Q: The target is a rhodanese domain-containing protein from Gammaproteobacteria, possibly one domain of a longer chain. The binder is a 93-residue minibinder.
Target sequence: MFASPQPGMVILDIRHPDEILRKPLQAGMAQVRAEPFFSLQNRFKNLDQNSRYLLYCDKGVMSQLHAELLREEGFENVALYKPGG
Starting design: NPSYGPGNLSLAERRRVLEEALRFVERVMREGIDLSPEEILAEVRRRLSDPDFARTRAEVDEVASGGLPKRYVLEMLRMIIEHGLKAVEREAQ

The two are predicted to dock like this:
């Protein structure tokens, strides 16, 4: 779990698109990509296997579920993003 | 006006359909009902067949295309339906 991303890390905002639009995530200089939770599994093969990704949602519950899913599929370069601590 | 939205359901009717779909998903989770992911997805799609749910149904279709284990299908369906209910509640205010 990270409160601040390290250089080269990419934040995946997995919230519903309506919530992403309503409250855009601001993460300073970090790259943020929208990857809604219901479509992330269809796109994980497009993730760079050499990059580290931080999953973000409002409460952390869906982020943890998706991290577990990605690790079960063999992609272990994932952690959670928890801004402000 | 020929620019009508696709469906005709009231807010109360939409809430009721979404609540019943949520109860179905939660019951499958709670009682361990022996349904396949495909059967669960088909039943949720059936419950959301009205044009007023076209967008929500498209999200369900995204989950279906993923080939996910049952546990993850159920959790994602719950989140999709809960978001739909939240949207109805926001319109009612």
């Amino acid at each position: 779990m990270f409160a601040s991303p390290q250089p080269g890390m990419v934040i995946l905002d997995i919230r519903h698109p309506d919530e992403i639009l309503r409250k855009p995530l601001q993460a300073g200089m970090a790259q943020v990509r929208a990857e809604p939770f219901f479509s992330l599994q269809n796109r994980f093969k497009n993730l760079d296997q050499n990059s580290r990704y931080l999953l973000y949602c409002d409460k952390g519950v869906m982020s943890q579920l998706h991290a577990e899913l990605l690790r079960e599929e063999g992609f272990e370069n994932v952690a959670l993003y928890k801004p402000g601590g | 006006n020929p620019s009508y939205g696709p469906g005709n359901l009231s807010l109360a009717e939409r809430r009721r359909v979404l609540e019943e779909a949520l109860r179905f998903v939660e019951r499958v989770m709670r009682e361990g009902i022996d349904l396949s992911p495909e059967e669960i997805l088909a039943e949720v799609r059936r419950r959301l067949s009205d044009p007023d749910f076209a967008r929500t149904r498209a999200e369900v279709d995204e989950v279906a295309s993923g080939g996910l284990p049952k546990r993850y299908v159920l959790e994602m369906l719950r989140m999709i339906i809960e978001h739909g209910l939240k949207a109805v509640e926001r319109e009612a205010q």
What does the site look like?

A: It combines a greasy patch with a charged rim. The target's F37 and F38 sit in a loop, with S39 beside them and Q41 and N42 just after. M62, L65, H66 and L69 add a mostly greasy helical surface, edged by the acidic E68 and E72. On the other side lie H16, D18, E19 and R22.

Q: How does the starting design cover it?

A: With helices 3 and 4. In helix 3, the binder's R55 forms a salt bridge with the target's D18, E59 hydrogen-bonds to H16 and lies against F38, E62 and V63 also cover F38, and S65 hydrogen-bonds to N42. In helix 4, Y72, M76, M79 and I80 cover the greasy surface, while H83 and R90 face the charged rim. All of this is computed, structures and outcomes alike, so a laboratory test of binding could come out differently.

Q: Trial 1 is A87E, near the end of helix 4. What happens?

A: The modelled interaction gets stronger, and A87E is carried forward. The old alanine has no lasting contact with the target. The new glutamate forms a salt bridge with the target's R22, although it also sits near the acidic D18 and E19. The likely reason is that the attraction to R22 outweighs that repulsion.

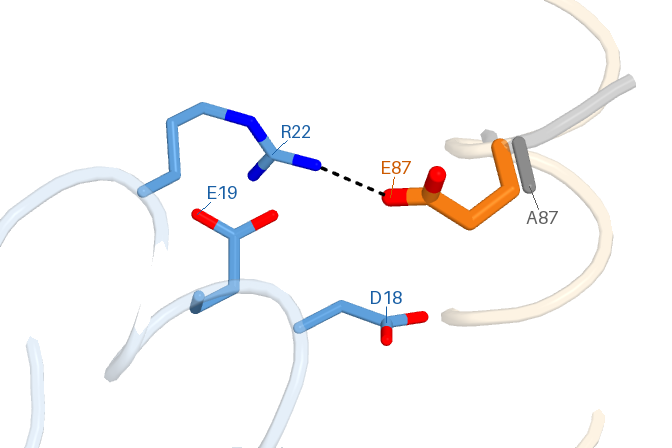
A87E, with the old side chain in gray, the new one in orange and the target's D18, E19 and R22 in blue. Dashes in these pictures mark polar contacts in a single prediction; only those that persist from model to model count as bonds in the text.

Q: Trial 2 joins a change in helix 3 to one in helix 4: V63I/E87H. How does it compare with the best design so far?

A: It does worse: the modelled interaction gets weaker, and the best design so far stays. H87 no longer reaches the target, so the salt bridge with R22 is gone. I63 has only slight contact with F38 and Q41, where V63 rested firmly on F38. New contacts from E62 to S39 and from M76 to M62 don't make up for this. Losing the charge pair with R22 probably contributes, but the two changes can't be separated.

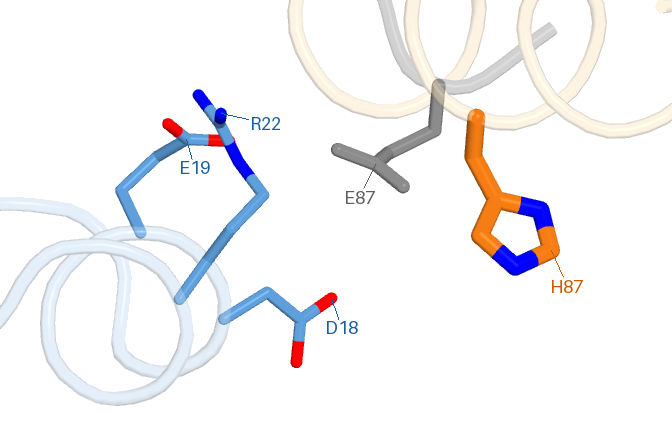
E87H beside the target's D18, E19 and R22.

Q: Trial 3 is E59L/V63S, both in helix 3. What do the predictions say?

A: The modelled interaction gets much weaker, and the pair is dropped. The prediction finds no reliable placement for this variant, so there are no new contacts to read. Before the changes, E59 hydrogen-bonds to the target's H16 and lies against H16 and F38, and V63 also covers F38. Leucine can't form that side-chain hydrogen bond, and serine is smaller and more polar than valine, so both changes may hurt.

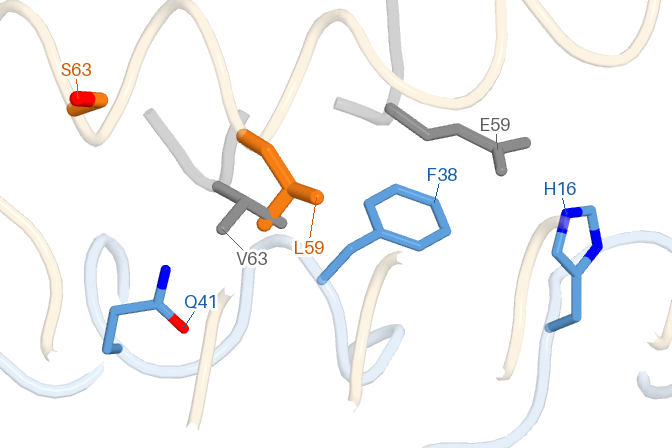
E59L and V63S, with the variant laid onto the earlier design's pose, near the target's H16, F38 and Q41.

Q: Trial 4 is S3P, in the loop at the start of the binder. Does it matter?

A: Hardly: the modelled interaction stays about the same, and the best design so far is kept. Neither the serine nor the proline has a lasting contact with the target, which probably explains the lack of effect.

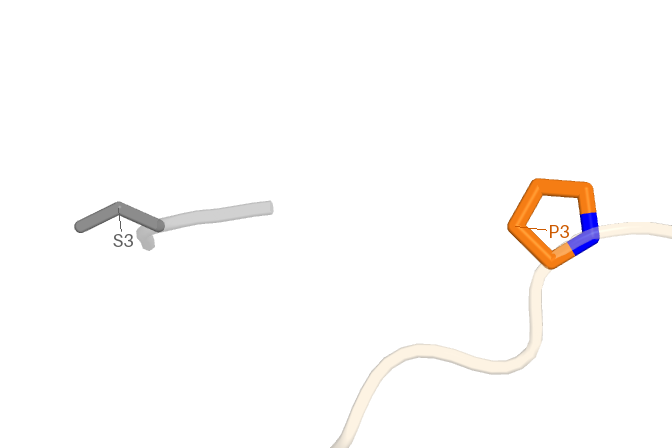
S3P, with the old binder laid onto the new pose and no target residue close enough to be drawn.

Q: Trial 5 is R55T/E59R, again in helix 3. How does it fare?

A: Badly. The modelled interaction gets much weaker, and the changes aren't kept. Once more the variant has no trustworthy pose, so its contacts are unknown. What is at stake is clear from the best design so far: R55's salt bridge with the target's D18, and E59's contacts with H16 and F38. Threonine has no charge to offer D18, and arginine reverses the charge at 59. Either could be to blame.

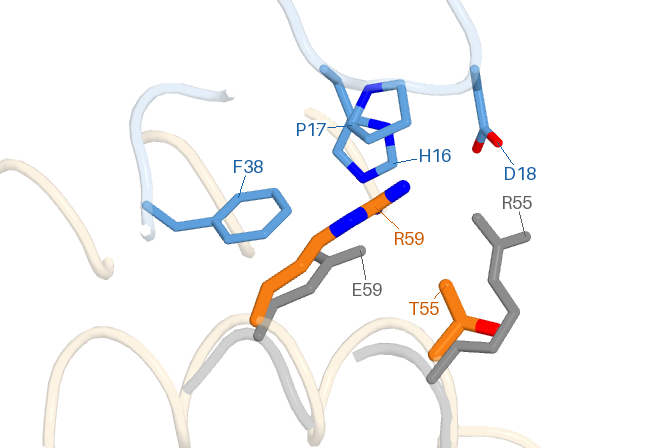
E59R and R55T, with the variant laid onto the earlier design's pose, near the target's H16, P17, D18 and F38.

Q: Trial 6 is a single change, R90D, near the end of helix 4. What is its effect?

A: The modelled interaction gets weaker, so R90 stays. This arginine forms a salt bridge with the target's E19 while lying against R22, a neighbour of its own charge. Aspartate loses the bond to E19 and has only a slight contact with R22. The binder's K86 also moves close to R22, positive beside positive. Losing the attraction to E19 is the likely cost.

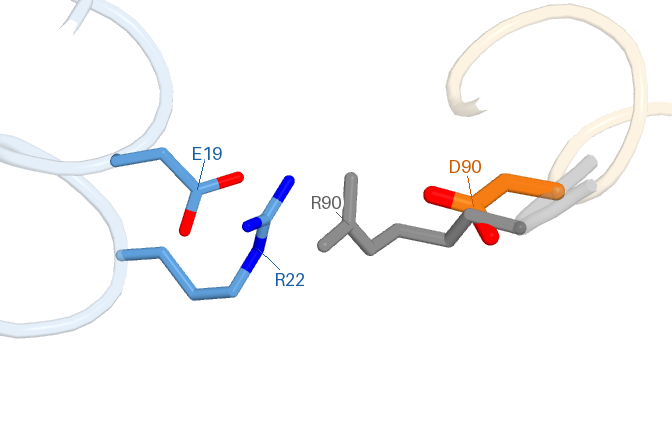
R90D beside the target's E19 and R22.

Q: Trial 7 is E59S/S65D, two changes in helix 3. Better or worse?

A: Worse, and by a wide margin: the modelled interaction gets much weaker, and neither change is kept. S59 still touches the target's F38 but loses both the hydrogen bond and the packing to H16. D65 loses the hydrogen bond that S65 makes to N42. The shorter serine may simply not reach H16, though the trial doesn't show how much each change costs.

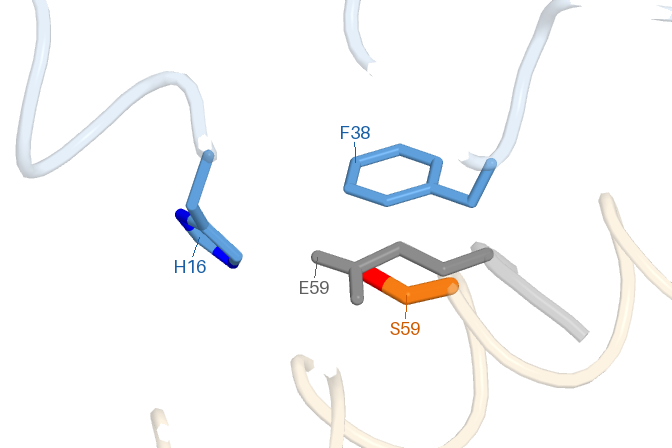
E59S beside the target's H16 and F38.

Q: Trial 8 is R55M/E62P, also in helix 3. What comes of it?

A: A weaker modelled interaction and a shifted pose, so the best design so far remains. M55 loses the salt bridge with the target's D18. P62 loses E62's contacts with F38 and S39 and its backbone hydrogen bond to N42. V63, S65 and L68 lose contacts too. In the new pose the binder's P69 meets the target's L69, and Y72 reaches M62 and H66. Proline fits poorly inside a helix, which may explain the shift, but R55M came with it.

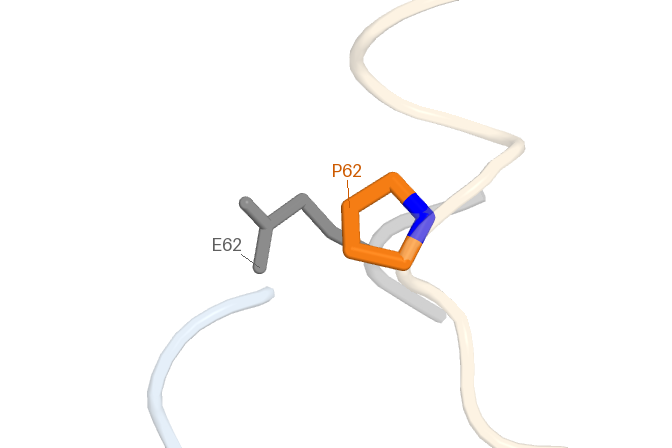
E62P, with the old binder laid onto the new pose and no target residue close enough to be drawn.

Q: Trial 9 is E59S/G66N, with position 66 at the far end of helix 3. What happens there?

A: The modelled interaction gets much weaker, and the pair is rejected, even though N66 gains contacts. It lies against the target's Q41 and hydrogen-bonds to N42, both side chain and backbone, where G66 made only light contact. Meanwhile S59 keeps F38 but loses H16, and Y72 no longer rests on E72. The new polar contacts apparently can't offset the losses, of which the one at H16 may be the most costly.

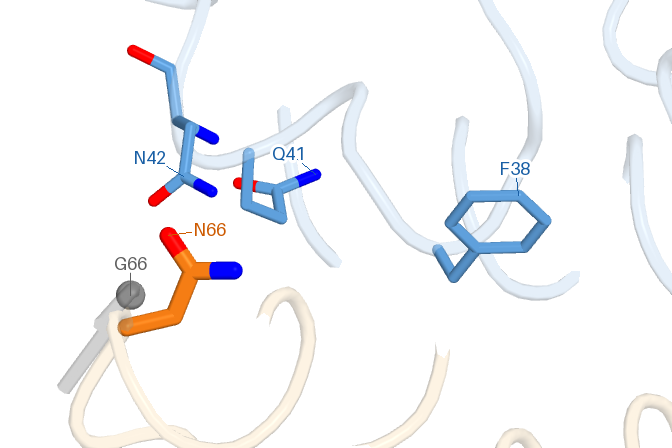
G66N beside the target's F38, Q41 and N42.

Q: Trial 10 is H83E alone, in helix 4. How does the interface respond?

A: The modelled interaction gets much weaker, and H83 is retained. The histidine hydrogen-bonds to the target's H16 and D18 and lies against both, as well as E19. E83 keeps only the packing against H16, and the binder's E87 loses its salt bridge with R22. A negative side chain is probably unwelcome so near D18 and E19.

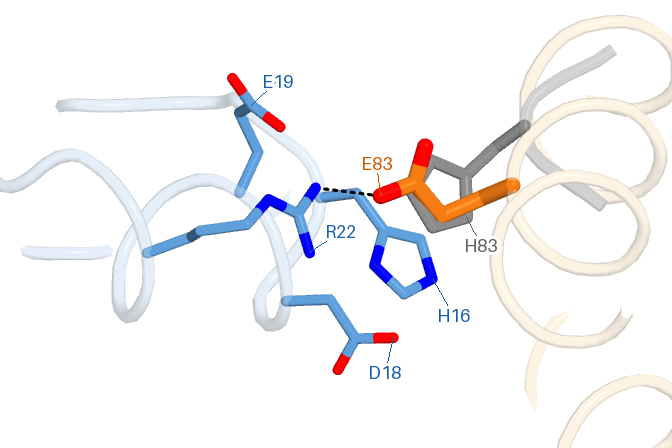
H83E beside the target's H16, D18, E19 and R22.

Q: Trial 11 is R55E/E59D. What is the result?

A: This pair loses ground: the modelled interaction gets weaker, and the best design so far stands. E55 puts a negative charge near the target's negative D18, in place of a salt bridge. D59 keeps the hydrogen bond to H16 and the contact with F38, but no longer lies against H16. Repulsion at D18 is a plausible cause, though D59 may add to it.

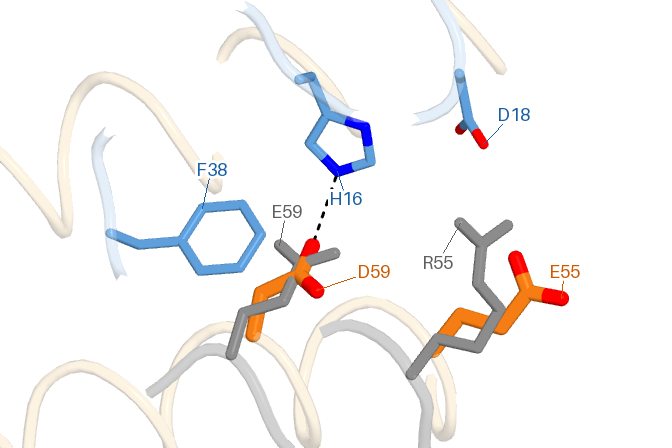
E59D and R55E near the target's H16, D18 and F38.

Q: Trial 12 is R55N/L68Y, the second change being in the loop between helices 3 and 4. Does it help?

A: No, the modelled interaction gets weaker, and the pair isn't carried forward. N55 has no lasting contact, so the salt bridge with the target's D18 is lost. Y68 still covers L69 but leaves Q41, and Y72 loses its packing against E72. The missing charge at 55 may matter most, but the trial can't settle that.

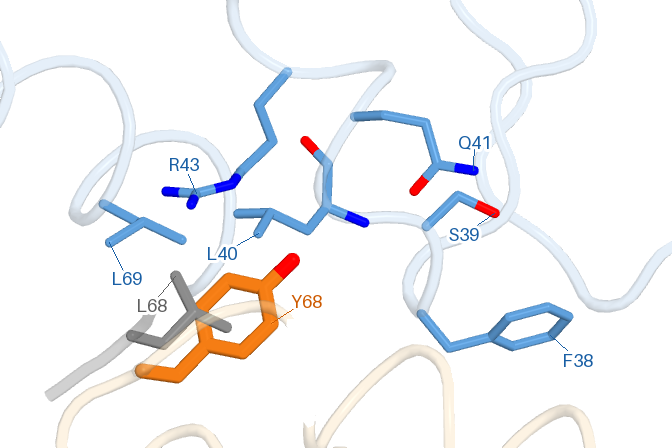
L68Y near the target's F38, S39, L40, Q41, R43 and L69.

Q: Trial 13 is E59V/E62Q, both in helix 3. Where does that lead?

A: To a much weaker modelled interaction, so both glutamates stay. V59 still touches the target's F38 but loses H16. Q62 also keeps F38 but loses S39 and the backbone hydrogen bond to N42. V63, S65 and L68 each lose a contact as well. E75 gains V61, and M76 gains F38 and M62, without rescuing the design. Valine can't replace E59's side-chain hydrogen bond, which may be part of the cost.

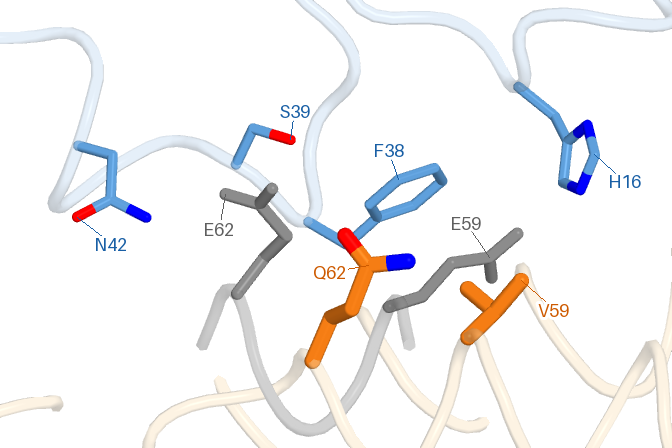
E62Q and E59V near the target's H16, F38, S39 and N42.

Q: Trial 14 is E59V/E62F, with an aromatic at 62. What does it do?

A: The modelled interaction gets much weaker, and the changes are dropped. F62 still covers the target's F38 and S39, but its backbone now hydrogen-bonds to Q41 instead of N42. V59 loses H16 again, and V63, S65 and L68 lose contacts. Gains elsewhere include a salt bridge from the binder's E82 to the target's K59. Greasy contact at 59 probably doesn't replace the polar one, though F62 may also do harm.

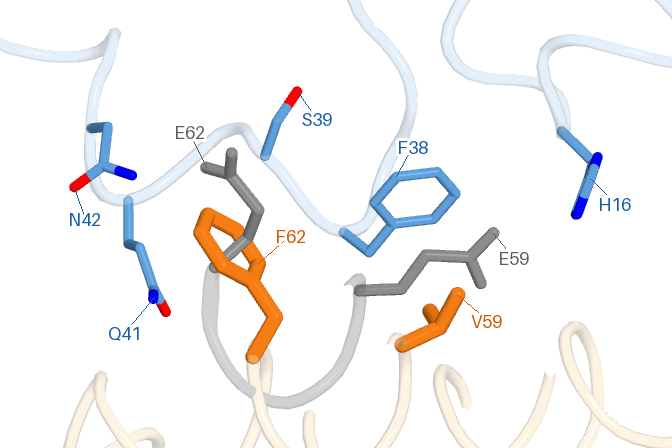
E62F and E59V near the target's H16, F38, S39, Q41 and N42.

Q: Trial 15 is M76I/M79E, in the middle of helix 4. What changes?

A: The modelled interaction gets stronger, and both changes are carried forward. M76 rests only on the target's H66, while I76 covers F37, F38 and H66. E79 touches the same F37 and M62 as the methionine did. K86 now sits near the target's K59, two positive charges together. The wider greasy contact from I76 is a reasonable explanation, but the share due to each change is unknown.

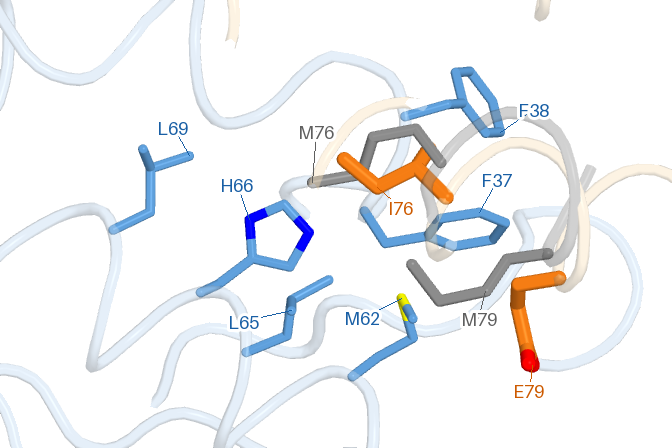
M76I and M79E near the target's F37, F38, M62, L65, H66 and L69.

Q: Trial 16 is G66A/R71K, at the end of helix 3 and the start of helix 4. How does it turn out?

A: The modelled interaction gets stronger again, and this pair joins the best design so far. A66 gains a backbone hydrogen bond to the target's N42. K71 touches E68 only lightly, so R71's salt bridge is lost, as are E62's contact with S39 and Y72's packing against E72. K86 is no longer crowded against the target's K59. Relief of that repulsion may help, but the contacts don't fully explain the gain.

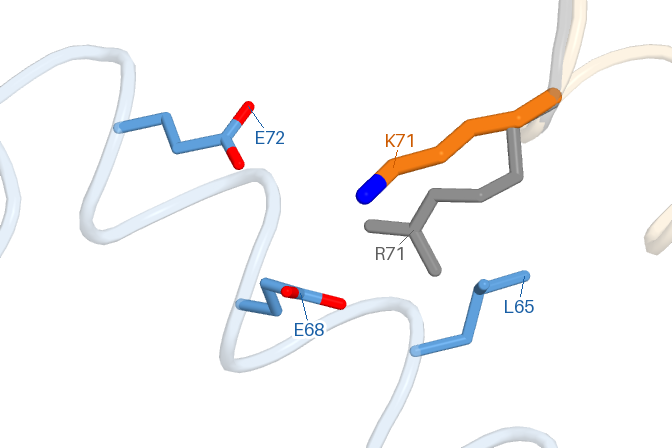
R71K near the target's L65, E68 and E72.

Q: Trial 17 is Y72I, a single change in helix 4. What does it show?

A: The modelled interaction gets weaker, so the tyrosine stays. I72 still lies against the target's L65 and L69, but the hydrogen bond to E72 is gone, and the binder's L68 loses L69. Isoleucine has no polar group to offer E72, which probably accounts for part of the loss.

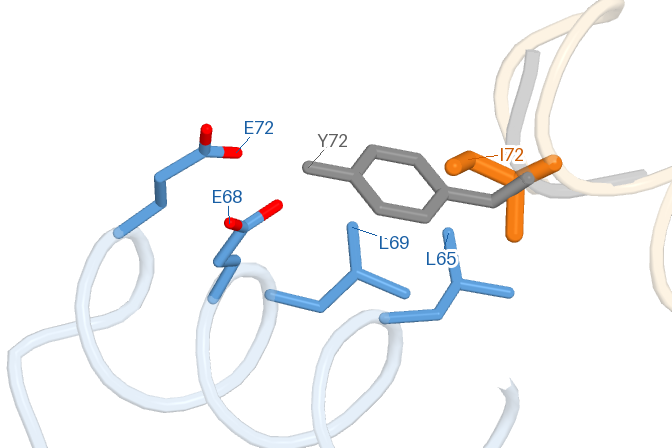
Y72I near the target's L65, E68, L69 and E72.

Q: Trial 18 is E75F/I76Q, neighbours in helix 4. How do they do?

A: Poorly: the modelled interaction gets much weaker, and neither is kept. F75 rests on the target's L65, just as E75 did. Q76 holds on to F37 but loses F38 and H66, and L68 loses L69. A polar glutamine likely suits the two phenylalanines less well than isoleucine, though F75 can't be cleared.

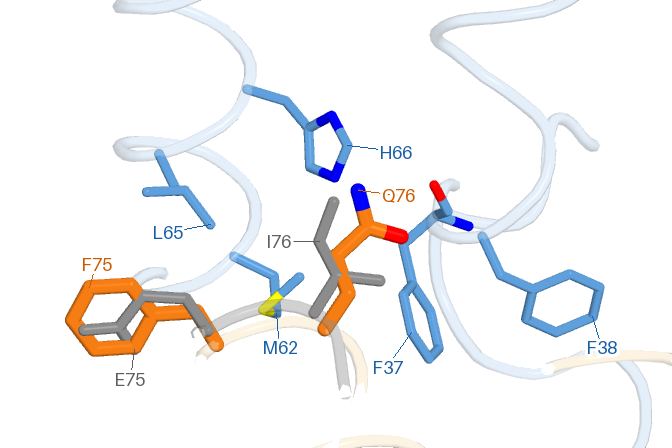
I76Q and E75F near the target's F37, F38, M62, L65 and H66.

Q: Trial 19 is E59F/I76V, one change in each of the two helices. What is the outcome?

A: The modelled interaction gets much weaker, and the best design so far is unchanged. F59 still lies against the target's H16 and F38 but has lost the hydrogen bond to H16. V76 keeps F37 and F38 but not H66, perhaps because valine is smaller. The loss can't be divided between them.

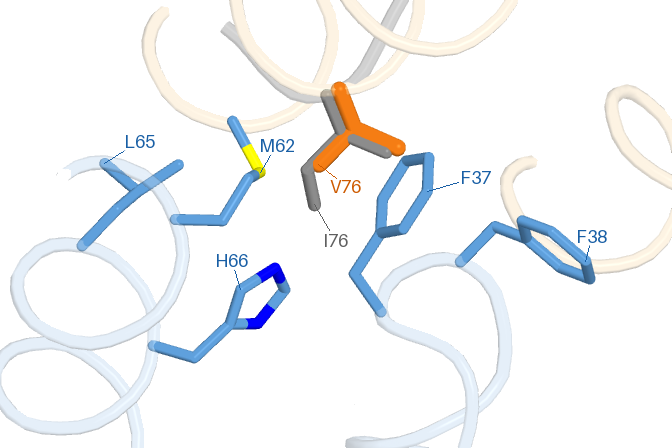
I76V near the target's F37, F38, M62, L65 and H66.

Q: Which design is best overall?

A: The one from trial 16, which carries A87E, M76I/M79E and G66A/R71K. Its modelled interaction is much stronger than the starting design's, and its interface is predicted with confidence. K86 now forms the salt bridge with the target's E19, while R90 merely sits near R22.
Final design: NPSYGPGNLSLAERRRVLEEALRFVERVMREGIDLSPEEILAEVRRRLSDPDFARTRAEVDEVASAGLPKKYVLEILREIIEHGLKEVEREAQ

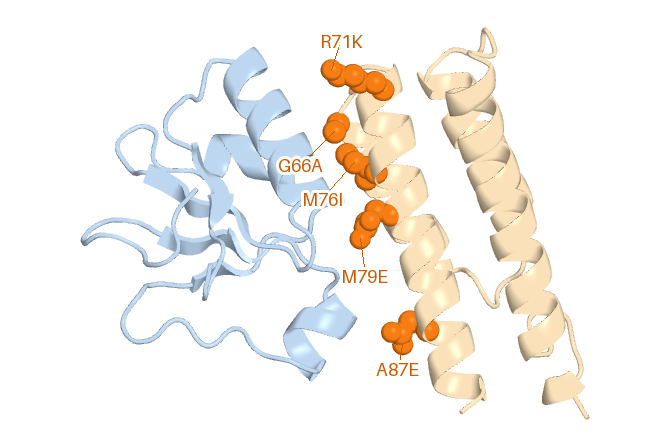
The whole final complex, with the target in pale blue, the binder in pale orange and the side chains that differ from the start as orange spheres.

Q: So what does this target want from a binder?

A: The predictions favor a greasy centre with well-placed polar and charged groups around it. At 76, isoleucine against the target's F37, F38 and H66 looks best; glutamine and valine there both came with losses, though each had a partner change. At 72, tyrosine is favored because it combines greasy contact with a hydrogen bond to E72, and isoleucine alone does worse.

Position 59 seems to need glutamate, which both bonds to H16 and covers F38. Every replacement lost, always alongside another change. Aspartate, which keeps the hydrogen bond, came with a smaller loss than leucine, arginine, serine, valine or phenylalanine.

Charge should complement the rim. Histidine at 83 suits H16 and D18, and glutamate there is clearly disfavored. Glutamate at 87 pairs well with R22. Arginine at 55 faces D18, and all four replacements came with losses, though never alone. Aspartate at 90 did worse on its own, when arginine there was holding E19.

Near N42, alanine at 66 came with a gain, while proline, glutamine and phenylalanine at 62 all came with losses. What to avoid, then, is negative charge facing D18 and E19, proline within helix 3, and trading E59's hydrogen bond for greasy contact alone. New contacts are no guarantee either: asparagine at 66 gained several in a design that was still predicted to bind much more weakly.